# Designing a minibinder against a PadR family regulator

The binder covers a surface where helices, strands and a loop of the target meet, mixing aromatic side chains with several arginines. The target is a PadR family transcriptional regulator from a Gemmatimonadota bacterium, and the binder is a helical protein of 85 residues. All structures and outcomes here are computed predictions, untested by experiment.

Target sequence: MSALDVESFLPLHPHSFRILVALREEEQHGYALVKALEADPGVARKIMPANLYRRIRTLHEQRLIEETDERPDPALDDQRRRYFTVTPLGEAVARAEAMRLKSLVDQAADLLSPRA

Starting binder: GPLTEKEKEKVYNLMLDFVMVLSKGGDPKKLAKLFKIYKKFSKKMQQLAVDFVQDYIDEADEDDPEEFMKLVRELLPTLQKIYNQ

The two are predicted to dock like this:
Amino acid sequence: MSALDVESFLPLHPHSFRILVALREEEQHGYALVKALEADPGVARKIMPANLYRRIRTLHEQRLIEETDERPDPALDDQRRRYFTVTPLGEAVARAEAMRLKSLVDQAADLLSPRA
Amino acid sequence: GPLTEKEKEKVYNLMLDFVMVLSKGGDPKKLAKLFKIYKKFSKKMQQLAVDFVQDYIDEADEDDPEEFMKLVRELLPTLQKIYNQ
């Protein structure tokens, strides 16, 4: 996998980036991601579960995430949960997007200073 | 009363199952199994699932018309099964 292949995924949709960041810390099931992003104040508009699941589908088709397992959950009467994790490609893409965003913020550093 | 968090999770887990089965080609046997689960949900749970599908379709049309047409082709036989049952 080359740096040019990684750059072809950028820019990421903001919700796709948030999903990759969340999955870097540990595998998560889909509803856990819904709950995590519902609680995130960093986006001006609330993400709807359908939007999140569209992003999960896209990331999976791009091979940036993968399914790790389906597990019955006794708390849900053994209904199965689908778990996801970030792939090595997904990790590389997430890092590149983070660097791209940092560069943009650095270029606009004056906007972070309050006006007197 | 309003849906519990357990009920919401069950609905959204089923919706993710639909999304992933469609992503992998939309196997009619797998879709039929998911519909049997849906039919056992309460009316409130079923309404949440319908709302999800509407949001999913509406958002696809707004973001990517090619993806919207792909979604329509994948879901049409499934939606016809729902409305005929």
């Amino acid at each position: 996998m080359s740096a040019l292949d990684v750059e072809s995924f950028l820019p990421l949709h903001p919700h796709s980036f948030r999903i990759l960041v969340a999955l870097r810390e540990e595998e998560q099931h889909g509803y856990a991601l819904v709950k995590a992003l519902e609680a995130d104040p960093g986006v001006a508009r609330k993400i709807m579960p359908a939007n999140l699941y569209r992003r999960i589908r896209t990331l999976h088709e791009q091979r940036l995430i993968e399914e790790t397992d389906e597990r019955p959950d006794p708390a849900l009467d053994d209904q199965r949960r689908r778990y996801f994790t970030v792939t090595p490609l997904g990790e590389a893409v997430a890092r590149a997007e983070a660097m791209r965003l940092k560069s943009l913020v650095d270029q606009a550093a004056d906007l972070l200073s309050p006006r007197a | 009363g309003p849906l519990t968090e357990k009920e919401k999770e069950k609905v959204y887990n089923l919706m993710l199952d639909f999304v992933m089965v469609l992503s992998k080609g939309g196997d009619p046997k797998k879709l039929a199994k998911l519909f049997k689960i849906y039919k056992k949900f309460s009316k409130k749970m079923q309404q949440l699932a319908v709302d999800f599908v509407q949001d999913y379709i509406d958002e696809a049309d707004e973001d990517d018309p090619e993806e919207f047409m792909k979604l329509v082709r994948e879901l049409l036989p499934t939606l016809q099964k729902i409305y005929n049952q």

Each candidate is compared with the reference, the best design so far, which at first is the starting binder. Target residues are identified as such; all others belong to the binder.

## M20K

Does M20K leave binding intact? No, it is predicted to impair binding severely. In helix 1, M20 rests against target H60, E67, R82 and F84. Lysine trades that packing for a salt bridge to target E67 and brings a positive charge near target R82. The new bridge probably cannot repay the lost packing and added repulsion.

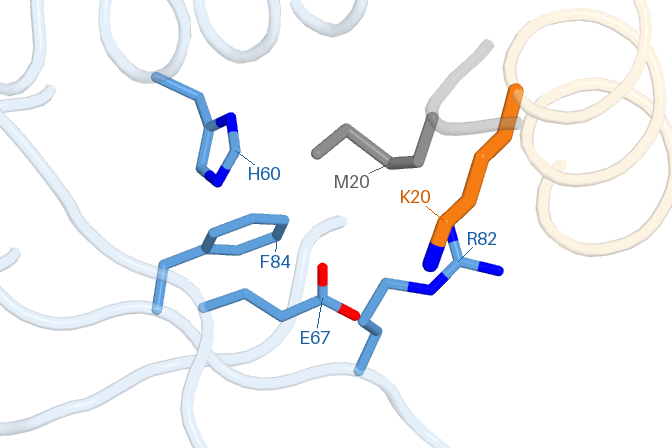
M20K beside target H60, E67, R82 and F84, with the old side chain gray, the new one orange and target residues blue. Throughout, dashed lines are the polar contacts of just the one model drawn; some don't hold up in repeat predictions, and the text doesn't count them.

## L16R

How does L16R change affinity for the target? It is predicted to lower it sharply. L16, in helix 1, nestles among target Y53, R82 and F84. With arginine, the binder cannot be placed reliably, so its contacts are unknown. A long, positive side chain plausibly fits poorly between aromatic rings and another arginine.

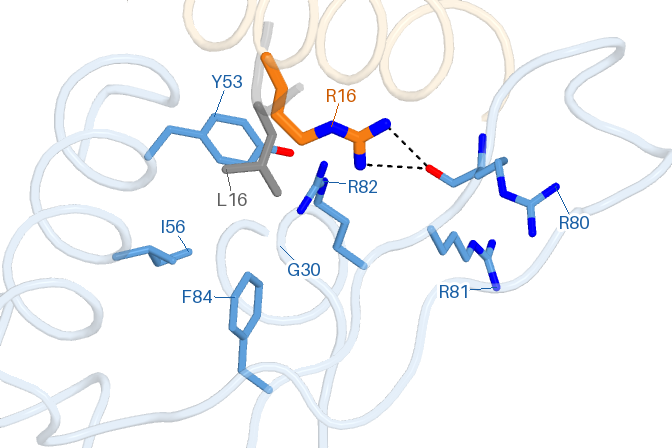
L16R with surrounding target residues, including Y53, R82 and F84.

## K8I + Y12H + Y56Q

How would you rate K8I + Y12H + Y56Q for binding? Harmful, by prediction. In helix 1, I8 makes fuller contact with target Y31 than lysine does, while H12 keeps tyrosine's partners and adds target V34. In helix 3, Q56 keeps target A50 but exchanges target R54 for Y53. Hydrogen bonds to target Q79 also disappear. Giving up two large aromatic side chains may outweigh the gains, though no replacement is tested alone.

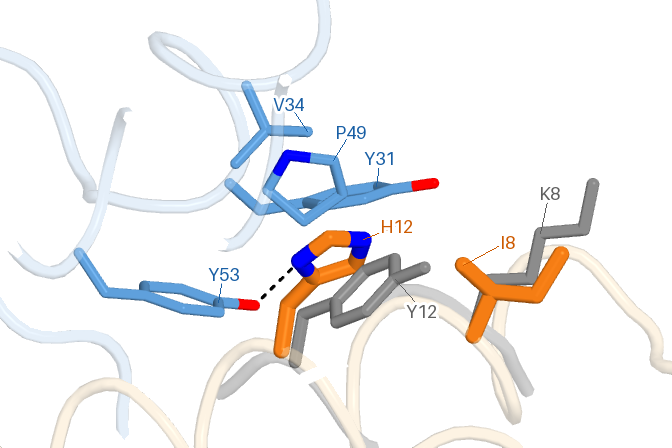
Y12H and K8I with target Y31, V34, P49 and Y53.

## M15E

Does binding hold up under M15E? No, the prediction is weaker binding. M15, in helix 1, only grazes target Y53. Glutamate lies more fully against that ring, while S23 loses its hydrogen bond to target E61. Extra contact need not help: partly burying a charge without a partner may cost more than it returns.

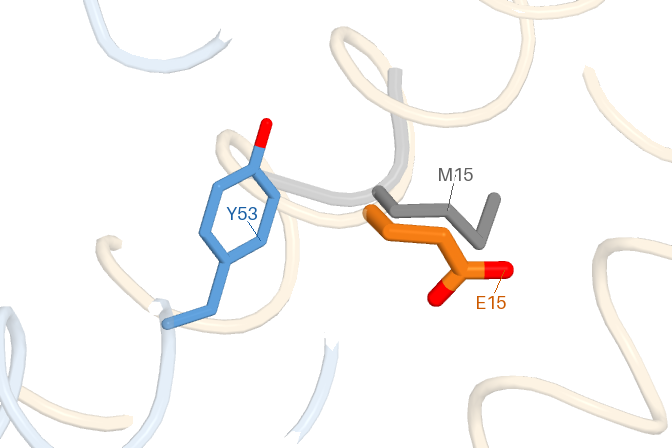
M15E next to target Y53.

## M20Y

What does M20Y do to affinity? It leaves predicted affinity about unchanged, and the reference stays. Of methionine's partners, tyrosine keeps only target R82, while Y56 and E59 gain backbone hydrogen bonds with target R54. Set beside M20K, this suggests that position 20 accepts a bulky neutral side chain more readily than a positive one.

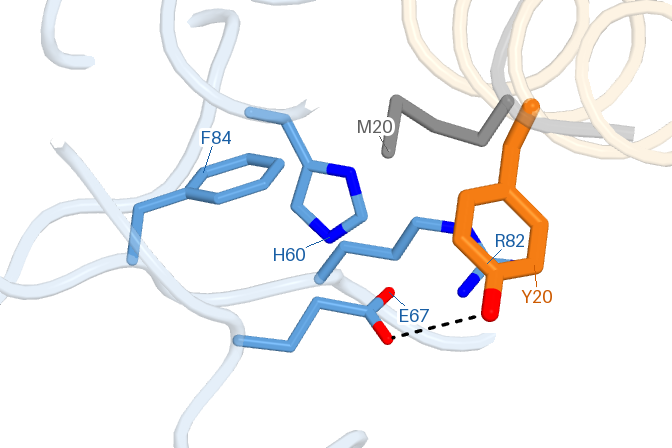
M20Y with target H60, E67, R82 and F84.

## E9T + F52M + E59S

How does E9T + F52M + E59S rate as a change to binding? Very harmful, the prediction says. In helix 1, T9 loses glutamate's salt bridge to target R81 and its contact with target Y31. In helix 3, F52 covers target P49, A50 and Y53, whereas methionine reaches only the tyrosine. S59 hydrogen-bonds to target R54 in place of target N51. Both the lost bridge and the lost ring are plausible causes.

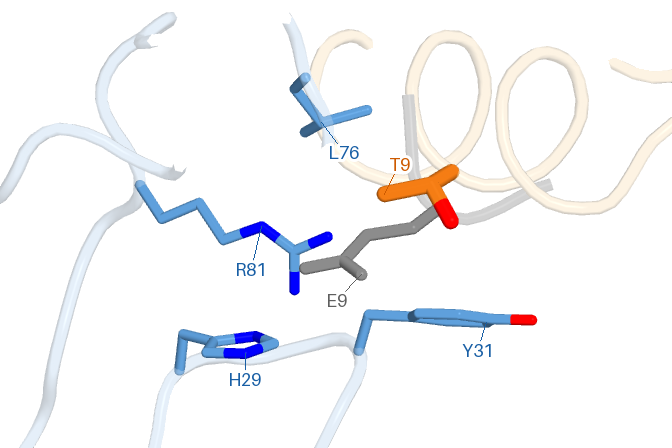
E9T with target H29, Y31, L76 and R81.

## K6G + D17L + E59P

Does K6G + D17L + E59P leave binding intact? Yes, predicted binding is essentially untouched. In helix 1, G6 gives up lysine's contacts with target L76 and D77, and L17 replaces a salt bridge to target R82 with packing against target R80 and R82. P59 lets go of target N51. These interactions may be dispensable, or new ones may offset their loss. The candidate is not carried forward.

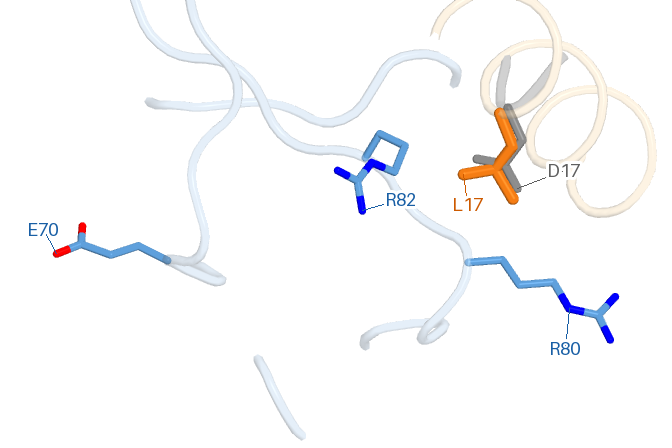
D17L with target E70, R80 and R82.

## L16R + V19L + A60V

How does L16R + V19L + A60V affect affinity? Computed affinity falls steeply. In the reference, L16 meets target Y53, R82 and F84, V19 in the same helix touches target R57, and loop residue A60 touches target R54. The candidate yields no trustworthy bound arrangement. L16R does the same alone, so this says little about the other replacements.

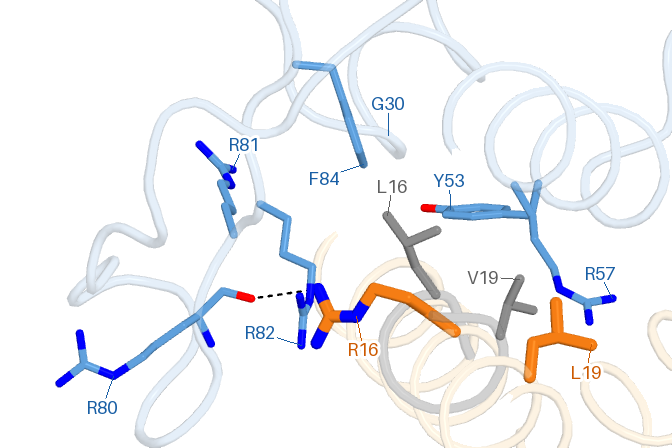
L16R and V19L among target residues including Y53, R57, R82 and F84.

## E5D + M15H + E74M

How would you judge E5D + M15H + E74M? It is expected to harm binding. D5, in helix 1, preserves the hydrogen bond to target Y31 and the salt bridge to target K35. H15 leans more fully on target Y53 than methionine does, and M74, in helix 4, forfeits a salt bridge to target R57. That loss or the more polar residue at 15 could be responsible.

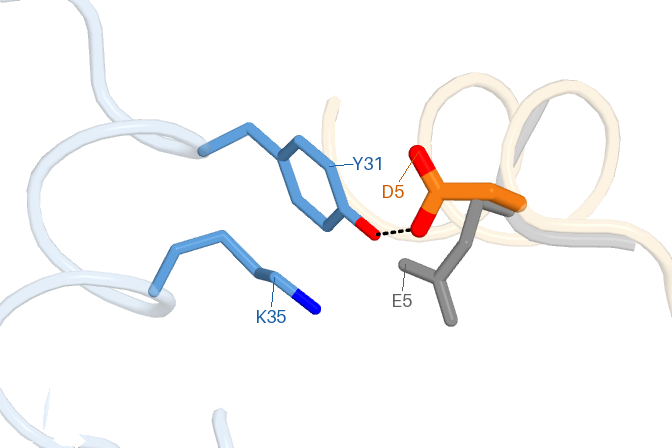
E5D with target Y31 and K35.

## Y12Q + D17N + D63N

Is binding preserved with Y12Q + D17N + D63N? Yes, modelled binding is much the same, and the reference stands. Q12 holds on to target Y31 and P49 but loses target Y53. N17 swaps its salt bridge for hydrogen bonds to target R82 and the backbone of target R80. In the loop, N63 drops the bridges to target R54 and R55. New backbone hydrogen bonds around target Q79 and R80 may compensate.

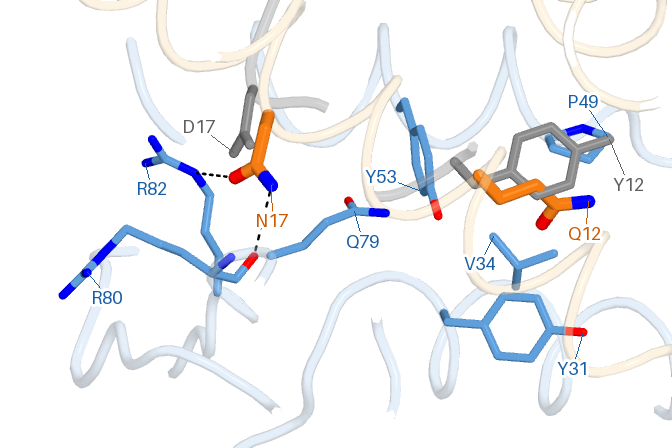
Y12Q and D17N with target residues including Y31, P49, Y53, R80 and R82.

## D17I

How does D17I change affinity? The prediction leaves it about level, so the reference is kept. Isoleucine lies against target R82 where aspartate forms a salt bridge. Arginine offers a hydrocarbon stem as well as a charged tip, which may explain why either kind of neighbour serves.

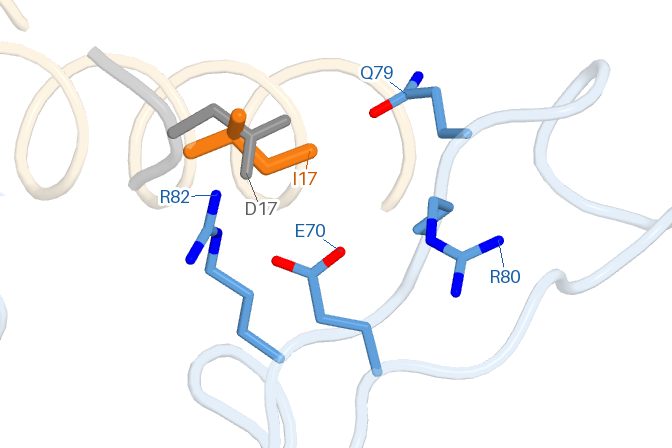
D17I with target E70, Q79, R80 and R82.

## D17Q + M20S + Y56E

How does D17Q + M20S + Y56E rate? Strongly harmful to predicted binding, with no dependable placement of the binder. The original residues supply a salt bridge to target R82, packing around target H60 and F84, and a ring against target A50 and R54. Since position 17 tolerates other replacements, the small serine and the charged glutamate are the likelier causes.

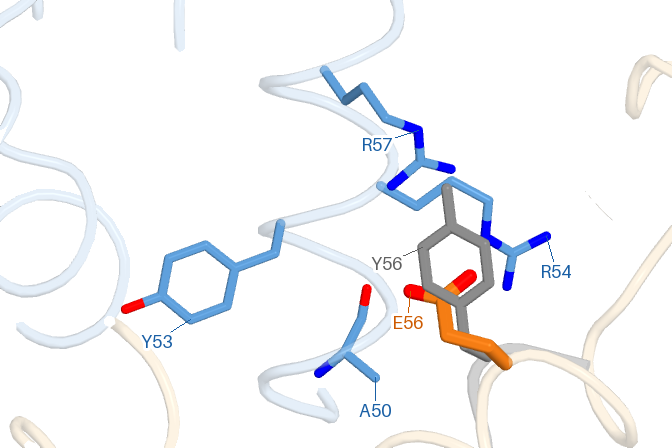
Y56E with target A50, Y53, R54 and R57.

## Y12T + Y56W + E59M

Does Y12T + Y56W + E59M leave binding intact? Yes, computed binding hardly moves, and the reference remains. T12 retains target Y31 and Y53 but loses target P49. W56 leaves target A50 and spreads across target Y53, R54 and R57. M59 touches target A50 and N51 without glutamate's hydrogen bonds. Aromatic faces pair well with arginine, so tryptophan may be preserving tyrosine's role at 56.

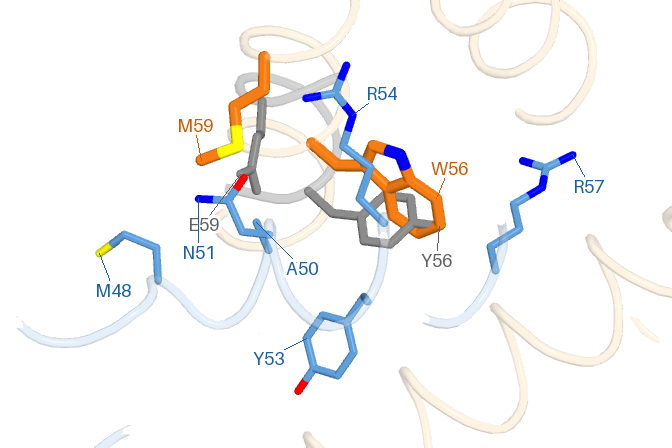
Y56W and E59M with target M48, A50, N51, Y53, R54 and R57.

## N13T + M45Q + E59G

What does N13T + M45Q + E59G do to affinity? It raises predicted affinity, and this candidate becomes the reference. In helix 1, N13 hydrogen-bonds to target Q79, whereas threonine only brushes that loop. Position 45, in helix 3, has no lasting target contact before or after. G59 trades the contacts with target N51 for a backbone hydrogen bond with target R54.

Elsewhere, I37 now meets target Q79 and D55 meets target M48. The contacts at the replaced positions do not explain the gain; a shift in how the binder folds or sits is possible.

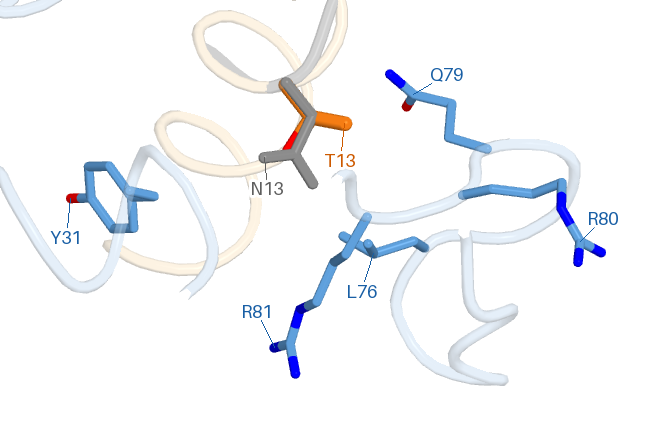
N13T with target Y31, L76, Q79, R80 and R81.

## V19M + F41Y + Y56Q

How would you rate V19M + F41Y + Y56Q? Very harmful to modelled binding. M19 adds target Y53 to valine's contact with target R57, and loop residue Y41 turns a faint touch on target Q79 into a hydrogen bond. Q56 bonds to the backbone of target A50 but leaves target R54, and S23 loses its bond to target E61. Both candidates carrying Y56Q fare poorly, which hints that the ring matters without isolating it.

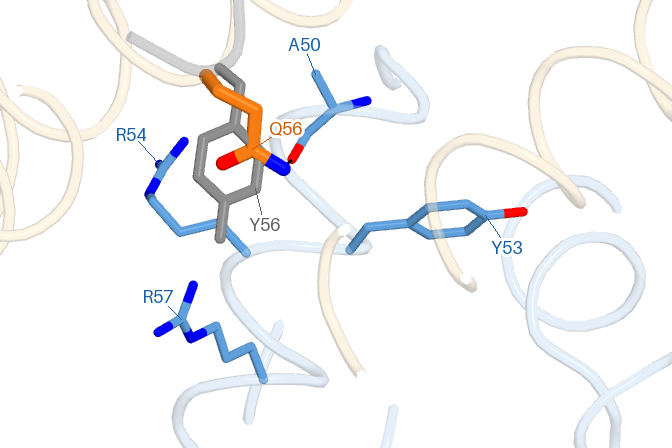
Y56Q with target A50, Y53, R54 and R57.

## D17S

Does binding hold up under D17S? Yes, it is predicted to be essentially unchanged, and the reference keeps aspartate. Serine gives up the salt bridge and merely skims target R80 and R82, while T13 settles against target L76 and Q79. Once again, the bridge from position 17 appears optional.

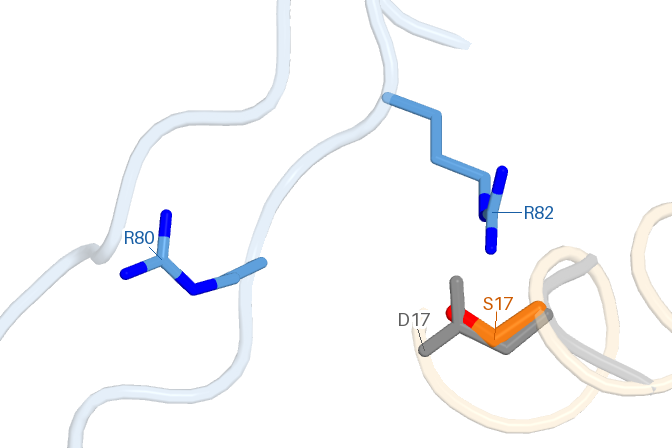
D17S with target R80 and R82.

## M15R

How does M15R change affinity for the target? It is expected to lower it greatly. Arginine presses against target Y53, which methionine scarcely reaches, while Y12 loses its packing with target P49 and Y53, and S23 its bond to target E61. Glutamate, histidine and arginine at 15 all occur in poorer candidates, suggesting a preference for a nonpolar side chain, perhaps to support the binder's own fold.

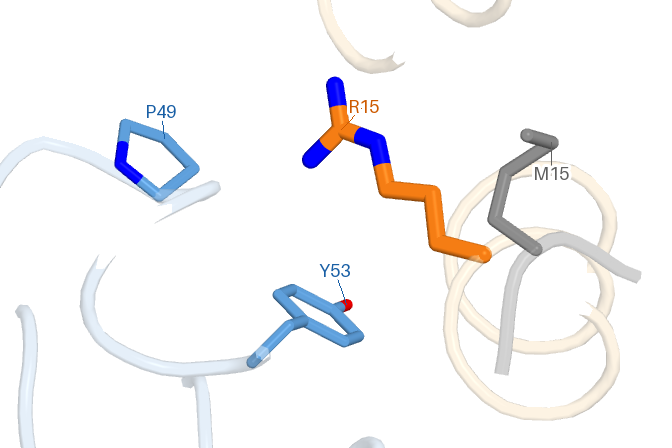
M15R with target P49 and Y53.

## G59E

How does G59E rate as a change to binding? Beneficial, by prediction, and it becomes the reference. Both residues make a backbone hydrogen bond with target R54, so direct contact does not explain the result. Elsewhere, D64 takes over from D63 in bridging to target R54, F68 reaches target R57, and Y12 gains a backbone hydrogen bond with target Y53. Glutamate favors a helix more than glycine does and may steady the end of helix 3 beside these arginines.

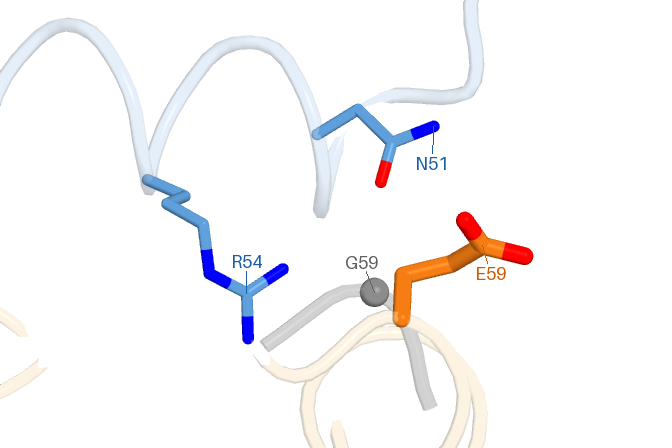
G59E with target N51 and R54.

## The resulting design

The best design overall is the starting binder with N13T + M45Q, position 59 having returned to glutamate. Its predicted binding is far better than that of the start, and its interface is modelled with confidence. Neither replacement is tested alone, so the credit stays with the pair.

Final binder: GPLTEKEKEKVYTLMLDFVMVLSKGGDPKKLAKLFKIYKKFSKKQQQLAVDFVQDYIDEADEDDPEEFMKLVRELLPTLQKIYNQ

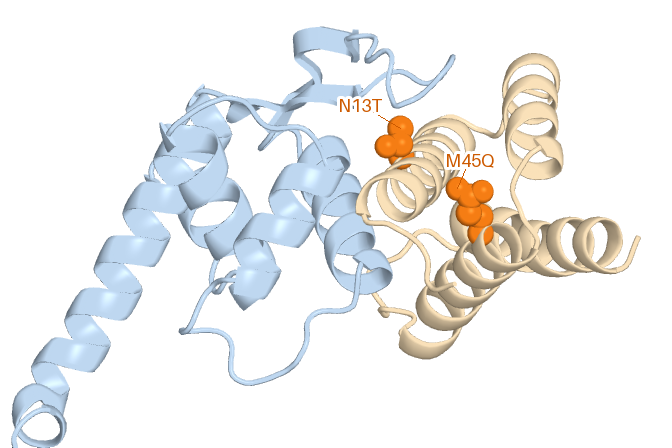
The whole final complex, with the target pale blue, the binder pale orange and side chains that differ from the start as orange spheres.

## What this target wants from a binder

The predictions favor a nonpolar middle in helix 1. That means leucine at 16 against target Y53, R82 and F84, methionine at 15, and a bulky neutral residue at 20, either methionine or tyrosine. In helix 3, they favor an aromatic ring at 56 beside target R54, and phenylalanine at 52 over target P49, A50 and Y53, although both lessons come from combined replacements.

Around this core, the best design keeps salt bridges from E5 to target K35 and from E9 to target R81, whose separate worth is untested. Threonine at 13 together with glutamine at 45 is favored, as is glutamate over glycine at 59. Position 17 accepts polar and nonpolar side chains, and position 12 accepts glutamine or threonine in the combinations tried.

The clearest things to avoid are charge at 15, arginine at 16 and lysine at 20, followed by nonaromatic polar residues at 56. The predictions favor preserving the nonpolar core, even when a replacement there offers a new salt bridge.